# Tuning an antibody Fv against a DUF6894 protein

The target was a DUF6894 domain-containing protein from Nitrobacteraceae, possibly a single domain of it: MPKYHFEIVDGFRLEDPIGQDCSSDAQARDVAERMARQIAEDIQREDSARKVVVLDDHGGEVYKAQIDLAPEDDTPM

The starting Fv, numbered sequentially along each of VH and VL, was: VH: EVQLQQSGAELVKPGASVKLSCTSSGFKSILVTMQWVKQRPEEGLEWIGRIDLFFEDIKYDPKFQGKATITVDTSSNTAYLQLNSLTSEDTALYYCTRSPLYPGLFKEYWGQGTLVTVSA VL: DIQMTQSPASLSASVGETVTITCRASGNIRNYLSWFQQKQGKSPQLLVYSASNLEDGVPSRFSGSGSGTQYSLKINSLQPEDFGTYYCQHSYYDSGTFGGGTKLEIK

A model of the two together, with the target as the first chain:
């Protein structure tokens, strides 16, 4: 499986040197979105300065996820 | 506030098994690593292993492979350490920790420790 | 497997002095190093993470430094509450090895 690195980036970088196996860029993107949401929930606020960056195993950037408390639209009213 | 509450002291016979627990109050995040650390009387700290909740990964120090089993029940926010085939060398204080998956993401917390005494 | 060599094993110092404790790793640990303080009868407490960052609430008289295989904890203007045992730990996702400890005693 391809390996992806999930790093938290702002003025400096919290690295993921080992990385994780994902089946595709799409799965890696979903993991990054879930991590970003968890960070926002843990600190109980949005963080427009920091992002979860997905790197492939060659250092190429695949995706950036914003750290926000985005409302969930598919919740029934 | 996050607090870690460990189970009470254990007095057990050689050859038995014991299962220690560590419950986090206010523990909502899965961006954590739960670690277990051994400290024999008047000795230093020994890392037993950890469980990474977000990536669901477990690692042990080689000295504890086969001796220790780390599990977690996320529904109760409780990590467990099972120790098998107890000997006098297992008499120690056992700490749990709740550490951020990425250092500095949030604060690290330590439990109060659980004393295990292995006596014939 | 990374081994951590911590020195000195014990240290006597007076209030107001500056002390330095060192840890050497058997291989490059890329600043994945933490420093802990353990007072007698208490749980360890994190002082420094990622080699040089102070945990929230830790006094600024503590500082960490180093890179690669060699790391140091410096305690400036030693206070009575600083006496106890200090541990380094390299905290990498596949490992968590502690140094042997440094007992800091009042002179």
């Amino acid at each position: 499986m391809p390996k992806y690195h999930f790093e938290i980036v702002d003025g400096f970088r919290l690295e993921d040197p080992i990385g994780q196996d994902c089946s595709s860029d799409a799965q890696a993107r979903d993991v990054a979105e879930r991590m970003a949401r968890q960070i926002a929930e843990d600190i109980q606020r949005e963080d427009s300065a920091r992002k979860v960056v997905v790197l492939d195993d060659h250092g190429g950037e695949v995706y950036k996820a914003q750290i926000d408390l985005a409302p969930e639209d598919d919740t029934p009213m | 506030e996050v607090q870690l509450q460990q189970s009470g002291a254990e007095l057990v016979k050689p050859g038995a098994s014991v299962k220690l627990s560590c419950t986090s109050s206010g523990f909502k995040s899965i961006l954590v690593t739960m670690q277990w650390v051994k400290q024999r009387p008047e000795e230093g700290l020994e890392w037993i292993g950890r469980i990474d909740l977000f990536f669901e990964d477990i690692k042990y120090d080689p000295k504890f492979q086969g001796k220790a089993t780390i599990t977690v029940d996320t529904s109760s926010n409780t990590a467990y350490l099972q120790l098998n085939s107890l000997t006098s060398e297992d008499t120690a204080l056992y700490y749990c920790t709740r550490s951020p998956l990425y250092p500095g993401l949030f604060k690290e917390y330590w439990g109060q420790g659980t004393l295990v005494t292995v006596s014939a | 497997d990374i081994q951590m060599t911590q020195s000195p094993a014990s240290l006597s110092a007076s209030v107001g002095e500056t002390v330095t404790i060192t840890c050497r790793a058997s291989g490059n640990i890329r600043n994945y190093l933490s420093w802990f303080q353990q007072k007698q009868g208490k749980s360890p407490q994190l002082l420094v993470y990622s080699a040089s960052n102070l945990e929230d609430g830790v006094p600024s008289r503590f500082s960490g430094s180093g890179s690669g295989t060699q790391y140091s904890l410096k305690i400036n203007s030693l206070q009575p509450e600083d006496f106890g045992t200090y541990y380094c730990q390299h905290s990498y996702y596949d490992s968590g090895t502690f140094g042997g400890g440094t007992k800091l005693e009042i002179k």

All structures and mutation effects below came from computational prediction, and none was measured.

## Design 1: VL Y93N

The first mutation, VL Y93N, replaced a CDR-L3 tyrosine that packed against Ile18 in a target loop. With asparagine in place, the binder was predicted to hold the target about as tightly as before, and the starting Fv remained the template.

Asn93 only grazed Ile18, while VH Tyr102 picked up packing against the target's Phe6. A large aromatic ring seemed dispensable at VL position 93.

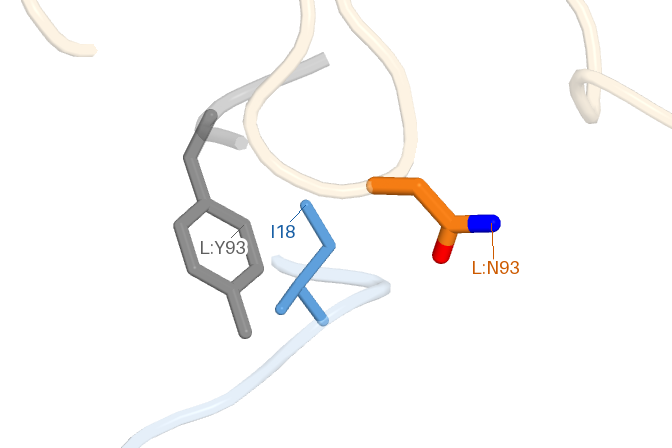
VL Y93N beside target Ile18, with the old binder laid onto the new pose, the old side chain in gray, the new one in orange and the target in blue. Here and below, any dashes link polar atoms that lie close in one sampled model; the text counts only contacts that most of the models share.

## Design 2: VH L31R

VH L31R changed a CDR-H1 leucine that lay against Met35, Gln38 and Ile39 on the target's helix. The modeled complex suggested much looser binding than the template's, and the mutation was dropped.

The variant could not be placed reliably on the target. Arginine probably suited this spot poorly because it brought a long, charged side chain to the greasy surface of Met35 and Ile39.

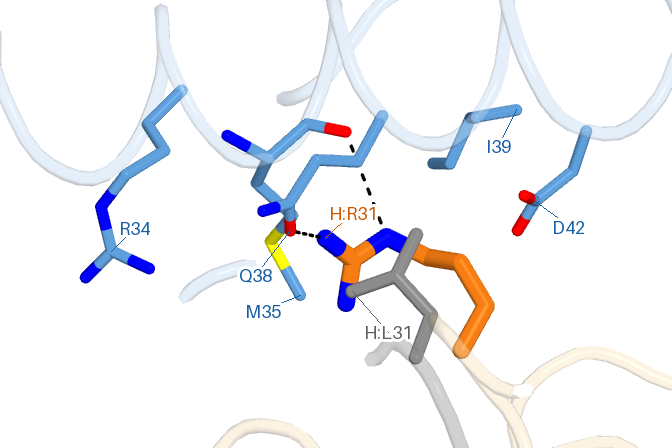
VH L31R with target Arg34, Met35, Gln38, Ile39 and Asp42.

## Design 3: VH F54I

In CDR-H2, VH F54I altered a phenylalanine resting on the target's helical residues Val31, Arg34 and Met35. The isoleucine form was predicted to perform worse than the template, which stayed in place.

No trustworthy binding geometry emerged. Isoleucine is hydrophobic too, but it is smaller and branches close to the backbone, so it may have failed to cover the same surface as a flat ring.

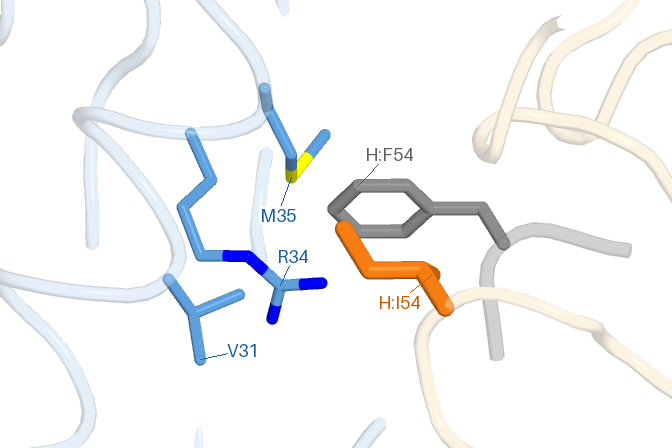
VH F54I with target Val31, Arg34 and Met35.

## Design 4: VL Y32R

VL Y32R swapped a CDR-L1 tyrosine that only brushed Glu15 and Pro17 in a target loop. The modeled interface was plausibly less stable afterward, so tyrosine stayed.

Arginine might in principle have paired with Glu15, but the prediction settled on no dependable arrangement. The tyrosine's faint contacts did not explain the loss. One possibility is that another positive charge was unwelcome near VL Arg30, which already formed a salt bridge with Glu15.

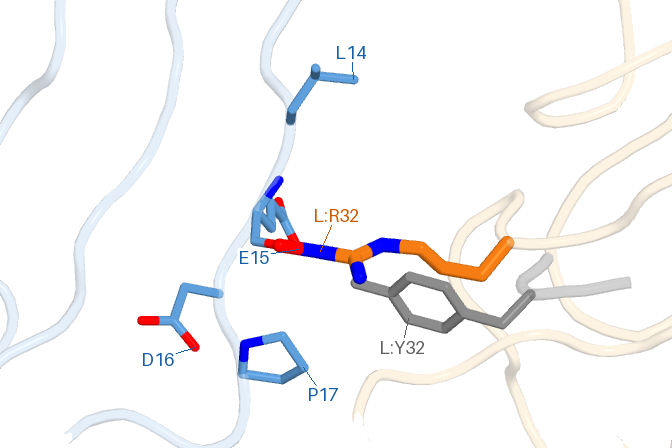
VL Y32R with target Leu14, Glu15, Asp16 and Pro17.

## Design 5: VH F106H

VH F106H replaced a CDR-H3 phenylalanine that made only glancing contact with Asp42 on the target's helix. Its predicted effect on binding was favorable, and this design became the template.

His106 both packed against Asp42 and hydrogen-bonded to it, although VH Leu31 lost its packing on the target's Met35. Histidine keeps a flat ring while adding nitrogens that can donate a hydrogen bond, which likely made it a better neighbor for a carboxylate.

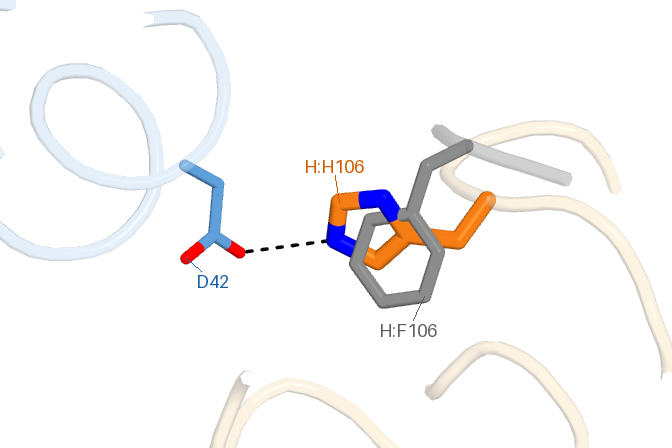
VH F106H with target Asp42.

## Design 6: VH F54L

VH F54L returned to the phenylalanine covering the target's Val31, Arg34 and Met35, which in this template also made a backbone hydrogen bond to Arg34. Leucine left the binder far less sticky in the prediction and was not kept.

Again the complex had no reliable placement. Leucine lacks isoleucine's branch beside the backbone, so that branch could not be the whole story. Both results pointed to a need for the ring's size and flat face.

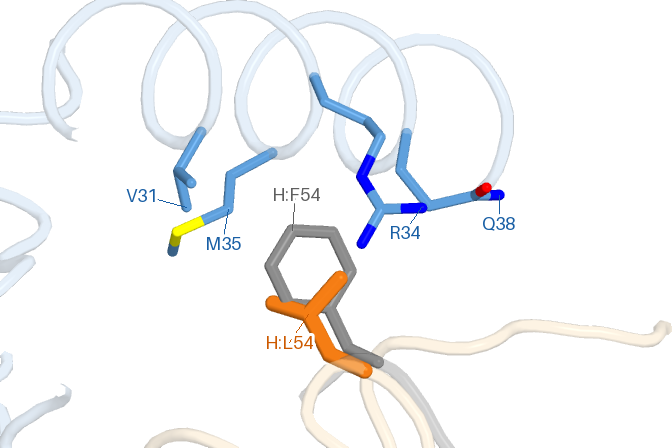
VH F54L with target Val31, Arg34, Met35 and Gln38.

## Design 7: VH F54I + VH F55L + VH L105V + VL Y93F

This design combined VH F54I + VH F55L + VH L105V + VL Y93F. VH Phe54 had covered the target's Val31, Arg34 and Met35, and VH Phe55 its Phe6, Gln20 and Met35. VH Leu105 had touched target Ile8, and VL Tyr93 target Ile18. With these mutations, the binder was expected to bind far more loosely, and the template was unchanged.

The new contacts could not be read with any confidence. Shrinking several hydrophobic side chains plausibly left the interface underfilled. F54I had already been unfavorable alone, but the other mutations could not be judged individually.

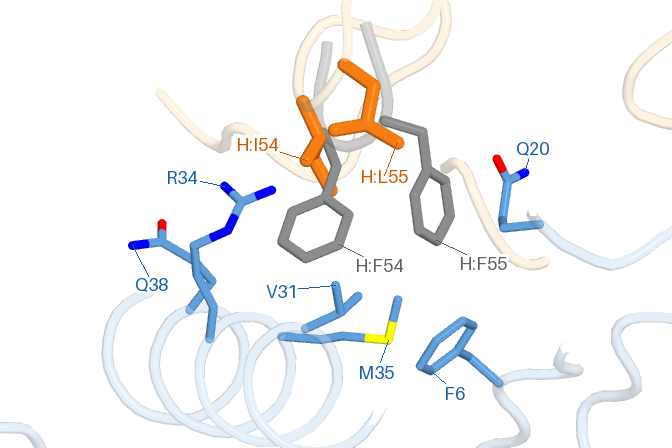
VH F55L and VH F54I with target Phe6, Gln20, Val31, Arg34, Met35 and Gln38, the variant laid onto the earlier design's pose.

## Design 8: VH L31F + VH Y102I + VH P103Y + VL R30F

Next came VH L31F + VH Y102I + VH P103Y + VL R30F. VH Leu31 had packed against the target's Gln38 and Ile39. In CDR-H3, Tyr102 had hydrogen-bonded to the backbone of target Phe6 and nestled against Ile8, Leu14 and Met35, while Pro103 skimmed Leu14. VL Arg30 had paired with target Glu15. Modeling suggested that the combination greatly loosened binding, and it was discarded.

No convincing complex formed in the prediction. The new side chains could supply neither Tyr102's hydrogen bond nor Arg30's salt bridge, and replacing proline may have reshaped the loop. Any of these could have contributed.

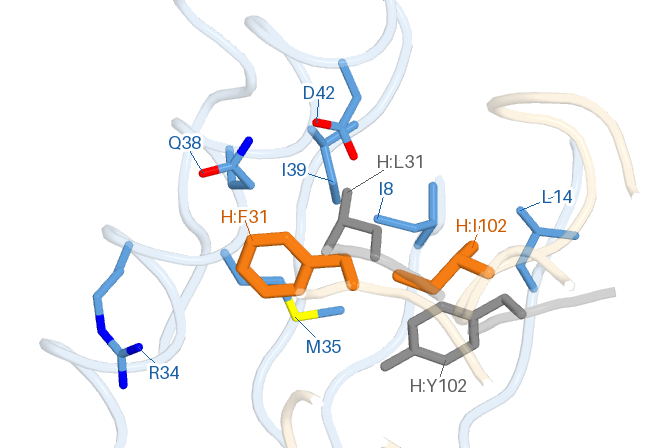
VH Y102I and VH L31F with target Ile8, Leu14, Arg34, Met35, Gln38, Ile39 and Asp42.

## Design 9: VH I30Q

VH I30Q changed a CDR-H1 isoleucine that leaned on the target's Gln38. The glutamine form was predicted to outperform the template and took its place.

Gln30 made only slight contact with Gln38. VH Leu31 regained its packing on target Met35, while VH His106 lost its hydrogen bond and packing with target Asp42. These shifts did not clearly explain the gain, though a polar side chain may have been more comfortable beside the amide of Gln38.

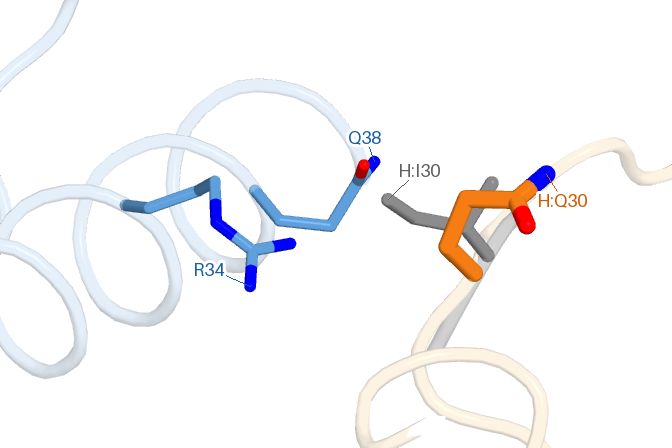
VH I30Q with target Arg34 and Gln38.

## Design 10: VH Y102F

VH Y102F removed only a hydroxyl group. The tyrosine had hydrogen-bonded to the backbone of Phe6, in a target strand, and packed against Ile8, Leu14, Glu15 and Met35. The predicted interface was much less stable, so the template kept its tyrosine.

Phe102 still lay against Ile8, Leu14 and Met35, but the hydrogen bond was gone. Elsewhere, VH Leu105 left target Ile8 and VL Tyr93 left target Ile18. VH Phe55 reached target Val31, and VL Tyr32 packed against target Glu15, shifting its hydrogen bond to that residue's backbone. The hydroxyl probably anchored the ring by satisfying a backbone polar group in otherwise greasy surroundings.

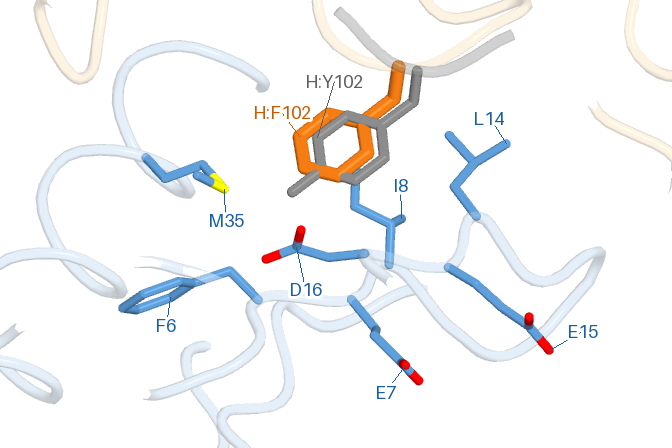
VH Y102F with target Phe6, Glu7, Ile8, Leu14, Glu15, Asp16 and Met35.

## Design 11: VH Q30T + VH D57N + VH K59H + VL Y93M

This design introduced VH Q30T + VH D57N + VH K59H + VL Y93M. VH Gln30 had grazed the target's Gln38, Asp57 and Lys59 in CDR-H2 had no consistent target contact, and VL Tyr93 had rested on target Ile18. The computed verdict on binding was favorable, and all four mutations entered the template.

Thr30 hydrogen-bonded to Gln38, and Asn57 to the target's Gln20. His59 just reached Ile18, while Met93 spread across Pro17 and Ile18. VH His106 recovered its hydrogen bond and packing with target Asp42, although VH Tyr102's packing and VL Tyr32's hydrogen bond with target Glu15 disappeared. Small polar groups plausibly suited the glutamines, and flexible methionine the nonpolar loop residues, but no single mutation could be credited.

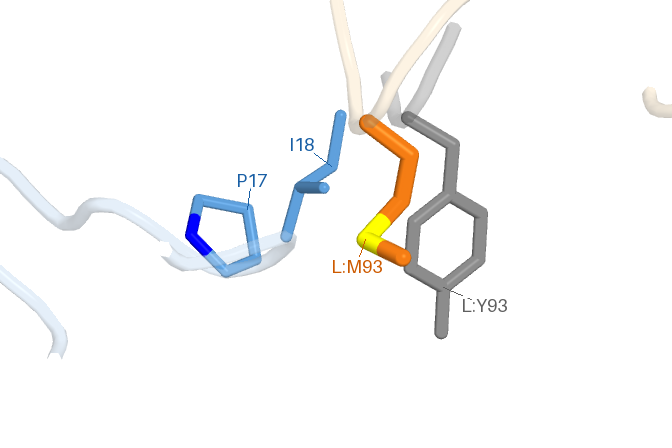
VL Y93M with target Pro17 and Ile18.

## Design 12: VH F27H + VH F54D + VH Y102I + VL R30K

The next combination was VH F27H + VH F54D + VH Y102I + VL R30K. VH Phe27 had packed against the target's Asp42, and VH Phe54 against Val31, Arg34 and Met35. VH Tyr102 had held the target's Phe6 backbone amid Ile8, Leu14 and Met35, and VL Arg30 had paired with target Glu15. The variant was predicted to be far less sticky and was set aside.

Its position on the target was too uncertain to interpret. Losing the aromatic side chains at VH 54 and 102 was a likely cause, given the earlier single mutations there. F27H and R30K could not be assessed separately.

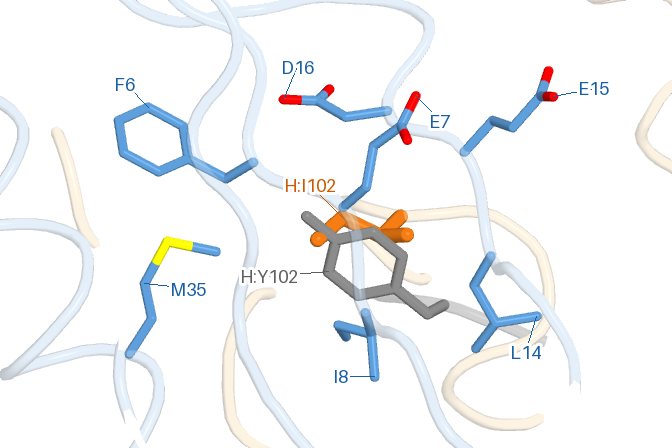
VH Y102I with target Phe6, Glu7, Ile8, Leu14, Glu15, Asp16 and Met35.

## Design 13: VH Y102F

VH Y102F was now made in the newer template, where the tyrosine still bonded to the target's Phe6 backbone and packed against Ile8, Leu14 and Met35. With phenylalanine, the binder was again predicted to bind much more loosely, and the template stood.

Phe102 kept Ile8 and Met35 but lost both the hydrogen bond and its packing on Leu14. VH Thr30 also lost its bond to target Gln38. The same outcome in two backgrounds strengthened the inference that the hydroxyl mattered.

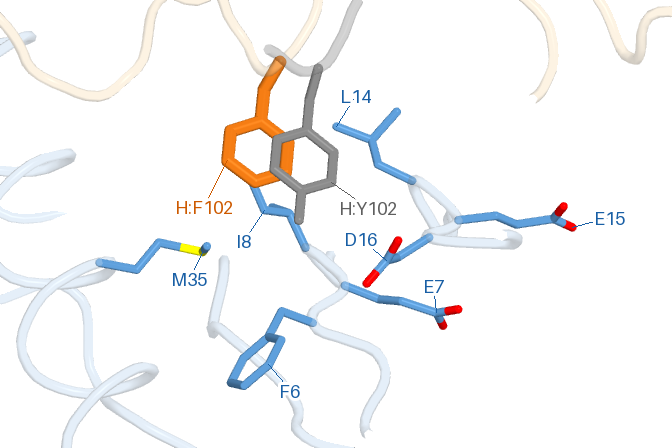
VH Y102F with target Phe6, Glu7, Ile8, Leu14, Glu15, Asp16 and Met35.

## Design 14: VH T30I + VH N57D + VH H106F + VL M93Y

VH T30I + VH N57D + VH H106F + VL M93Y restored the starting residues at these positions. VH Thr30, Asn57 and His106 had hydrogen-bonded to the target's Gln38, Gln20 and Asp42, respectively, and VL Met93 had covered its Pro17 and Ile18. The modeled complex indicated far weaker binding, so the reversions were not adopted.

Ile30 merely packed against Gln38, and Phe106 hardly reached Asp42. Asp57 still bonded to Gln20, and Tyr93 still covered Pro17 and Ile18. VH His59 gained packing on target Ile18, as did VL Tyr32 on target Glu15. The lost polar pairings at VH 30 and 106 were the likeliest explanation, consistent with designs 5 and 9, although this design isolated neither.

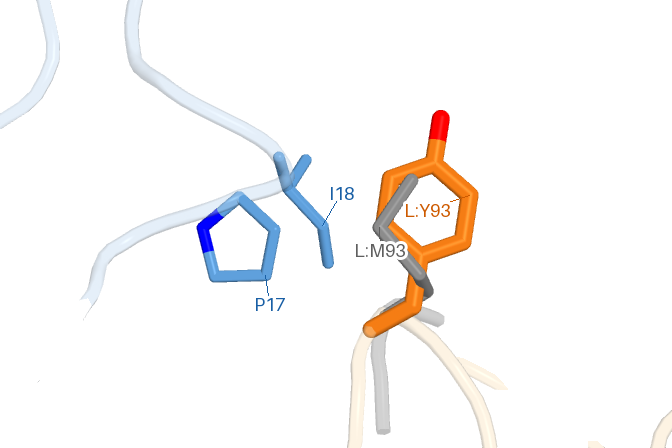
VL M93Y with target Pro17 and Ile18.

## Design 15: VL Y32H

VL Y32H replaced the tyrosine in light contact with the target's Glu15 and Pro17. The histidine form was predicted to perform on a par with the template, which was retained.

His32 packed against Glu15 with no evident benefit. Set beside the arginine result, this suggested that the position tolerated another ring better than a long, charged side chain.

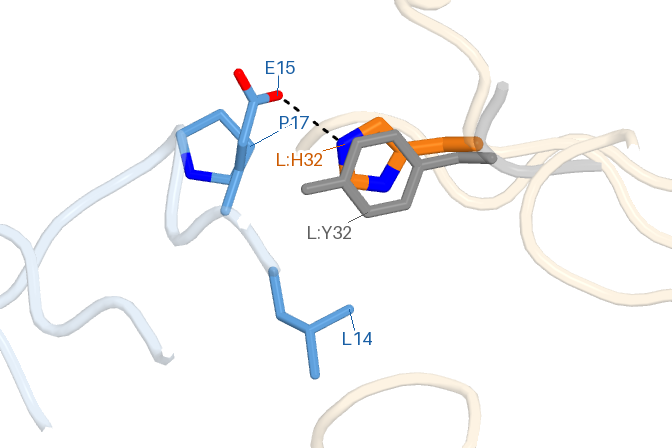
VL Y32H with target Leu14, Glu15 and Pro17.

## The best design and what the target wants

Design 11 was the best overall, differing from the start by VH I30T + VH D57N + VH K59H + VH F106H + VL Y93M. It was predicted to bind far better than the starting Fv, with moderate confidence in the modeled interface.

Its sequence was: VH: EVQLQQSGAELVKPGASVKLSCTSSGFKSTLVTMQWVKQRPEEGLEWIGRIDLFFENIHYDPKFQGKATITVDTSSNTAYLQLNSLTSEDTALYYCTRSPLYPGLHKEYWGQGTLVTVSA VL: DIQMTQSPASLSASVGETVTITCRASGNIRNYLSWFQQKQGKSPQLLVYSASNLEDGVPSRFSGSGSGTQYSLKINSLQPEDFGTYYCQHSYMDSGTFGGGTKLEIK

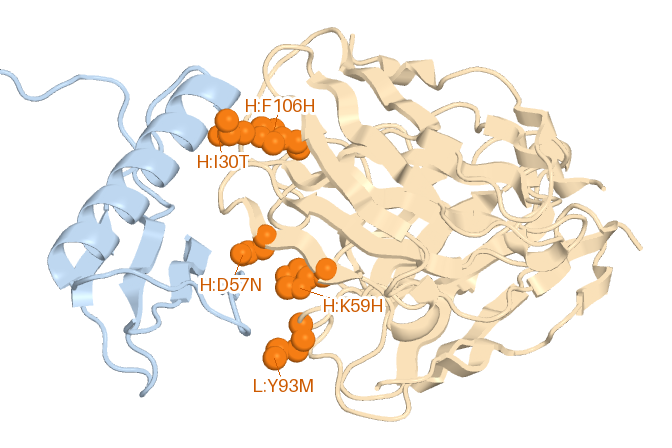
The final complex, with the target in pale blue, the binder in pale orange and side chains that differ from the start as orange spheres.

The predictions favored a hydrophobic core centered on the target's Met35. VH 102 called for tyrosine, with its ring against Ile8, Leu14 and Met35 and its hydroxyl available to the Phe6 backbone. VH 54 favored phenylalanine over Val31, Arg34 and Met35, and VH 31 favored leucine beside Gln38 and Ile39. VH Phe55 completed this patch, though it was never changed alone.

Around that core, the predictions favored polar partners for polar target residues: histidine at VH 106 for Asp42, and threonine or glutamine at VH 30 for Gln38. The best design also paired VH Ser29 with target Asp42, VH Asn57 with Gln20 and VL Arg30 with Glu15, though their individual worth was untested. VL Tyr92 and Met93 covered the target's Pro17–Ile18 loop, where position 93 appeared forgiving.

The changes to avoid, on these predictions, were removing the hydroxyl of VH Tyr102, trading VH Phe54 for an aliphatic side chain, and placing arginine at VH 31 or VL 32.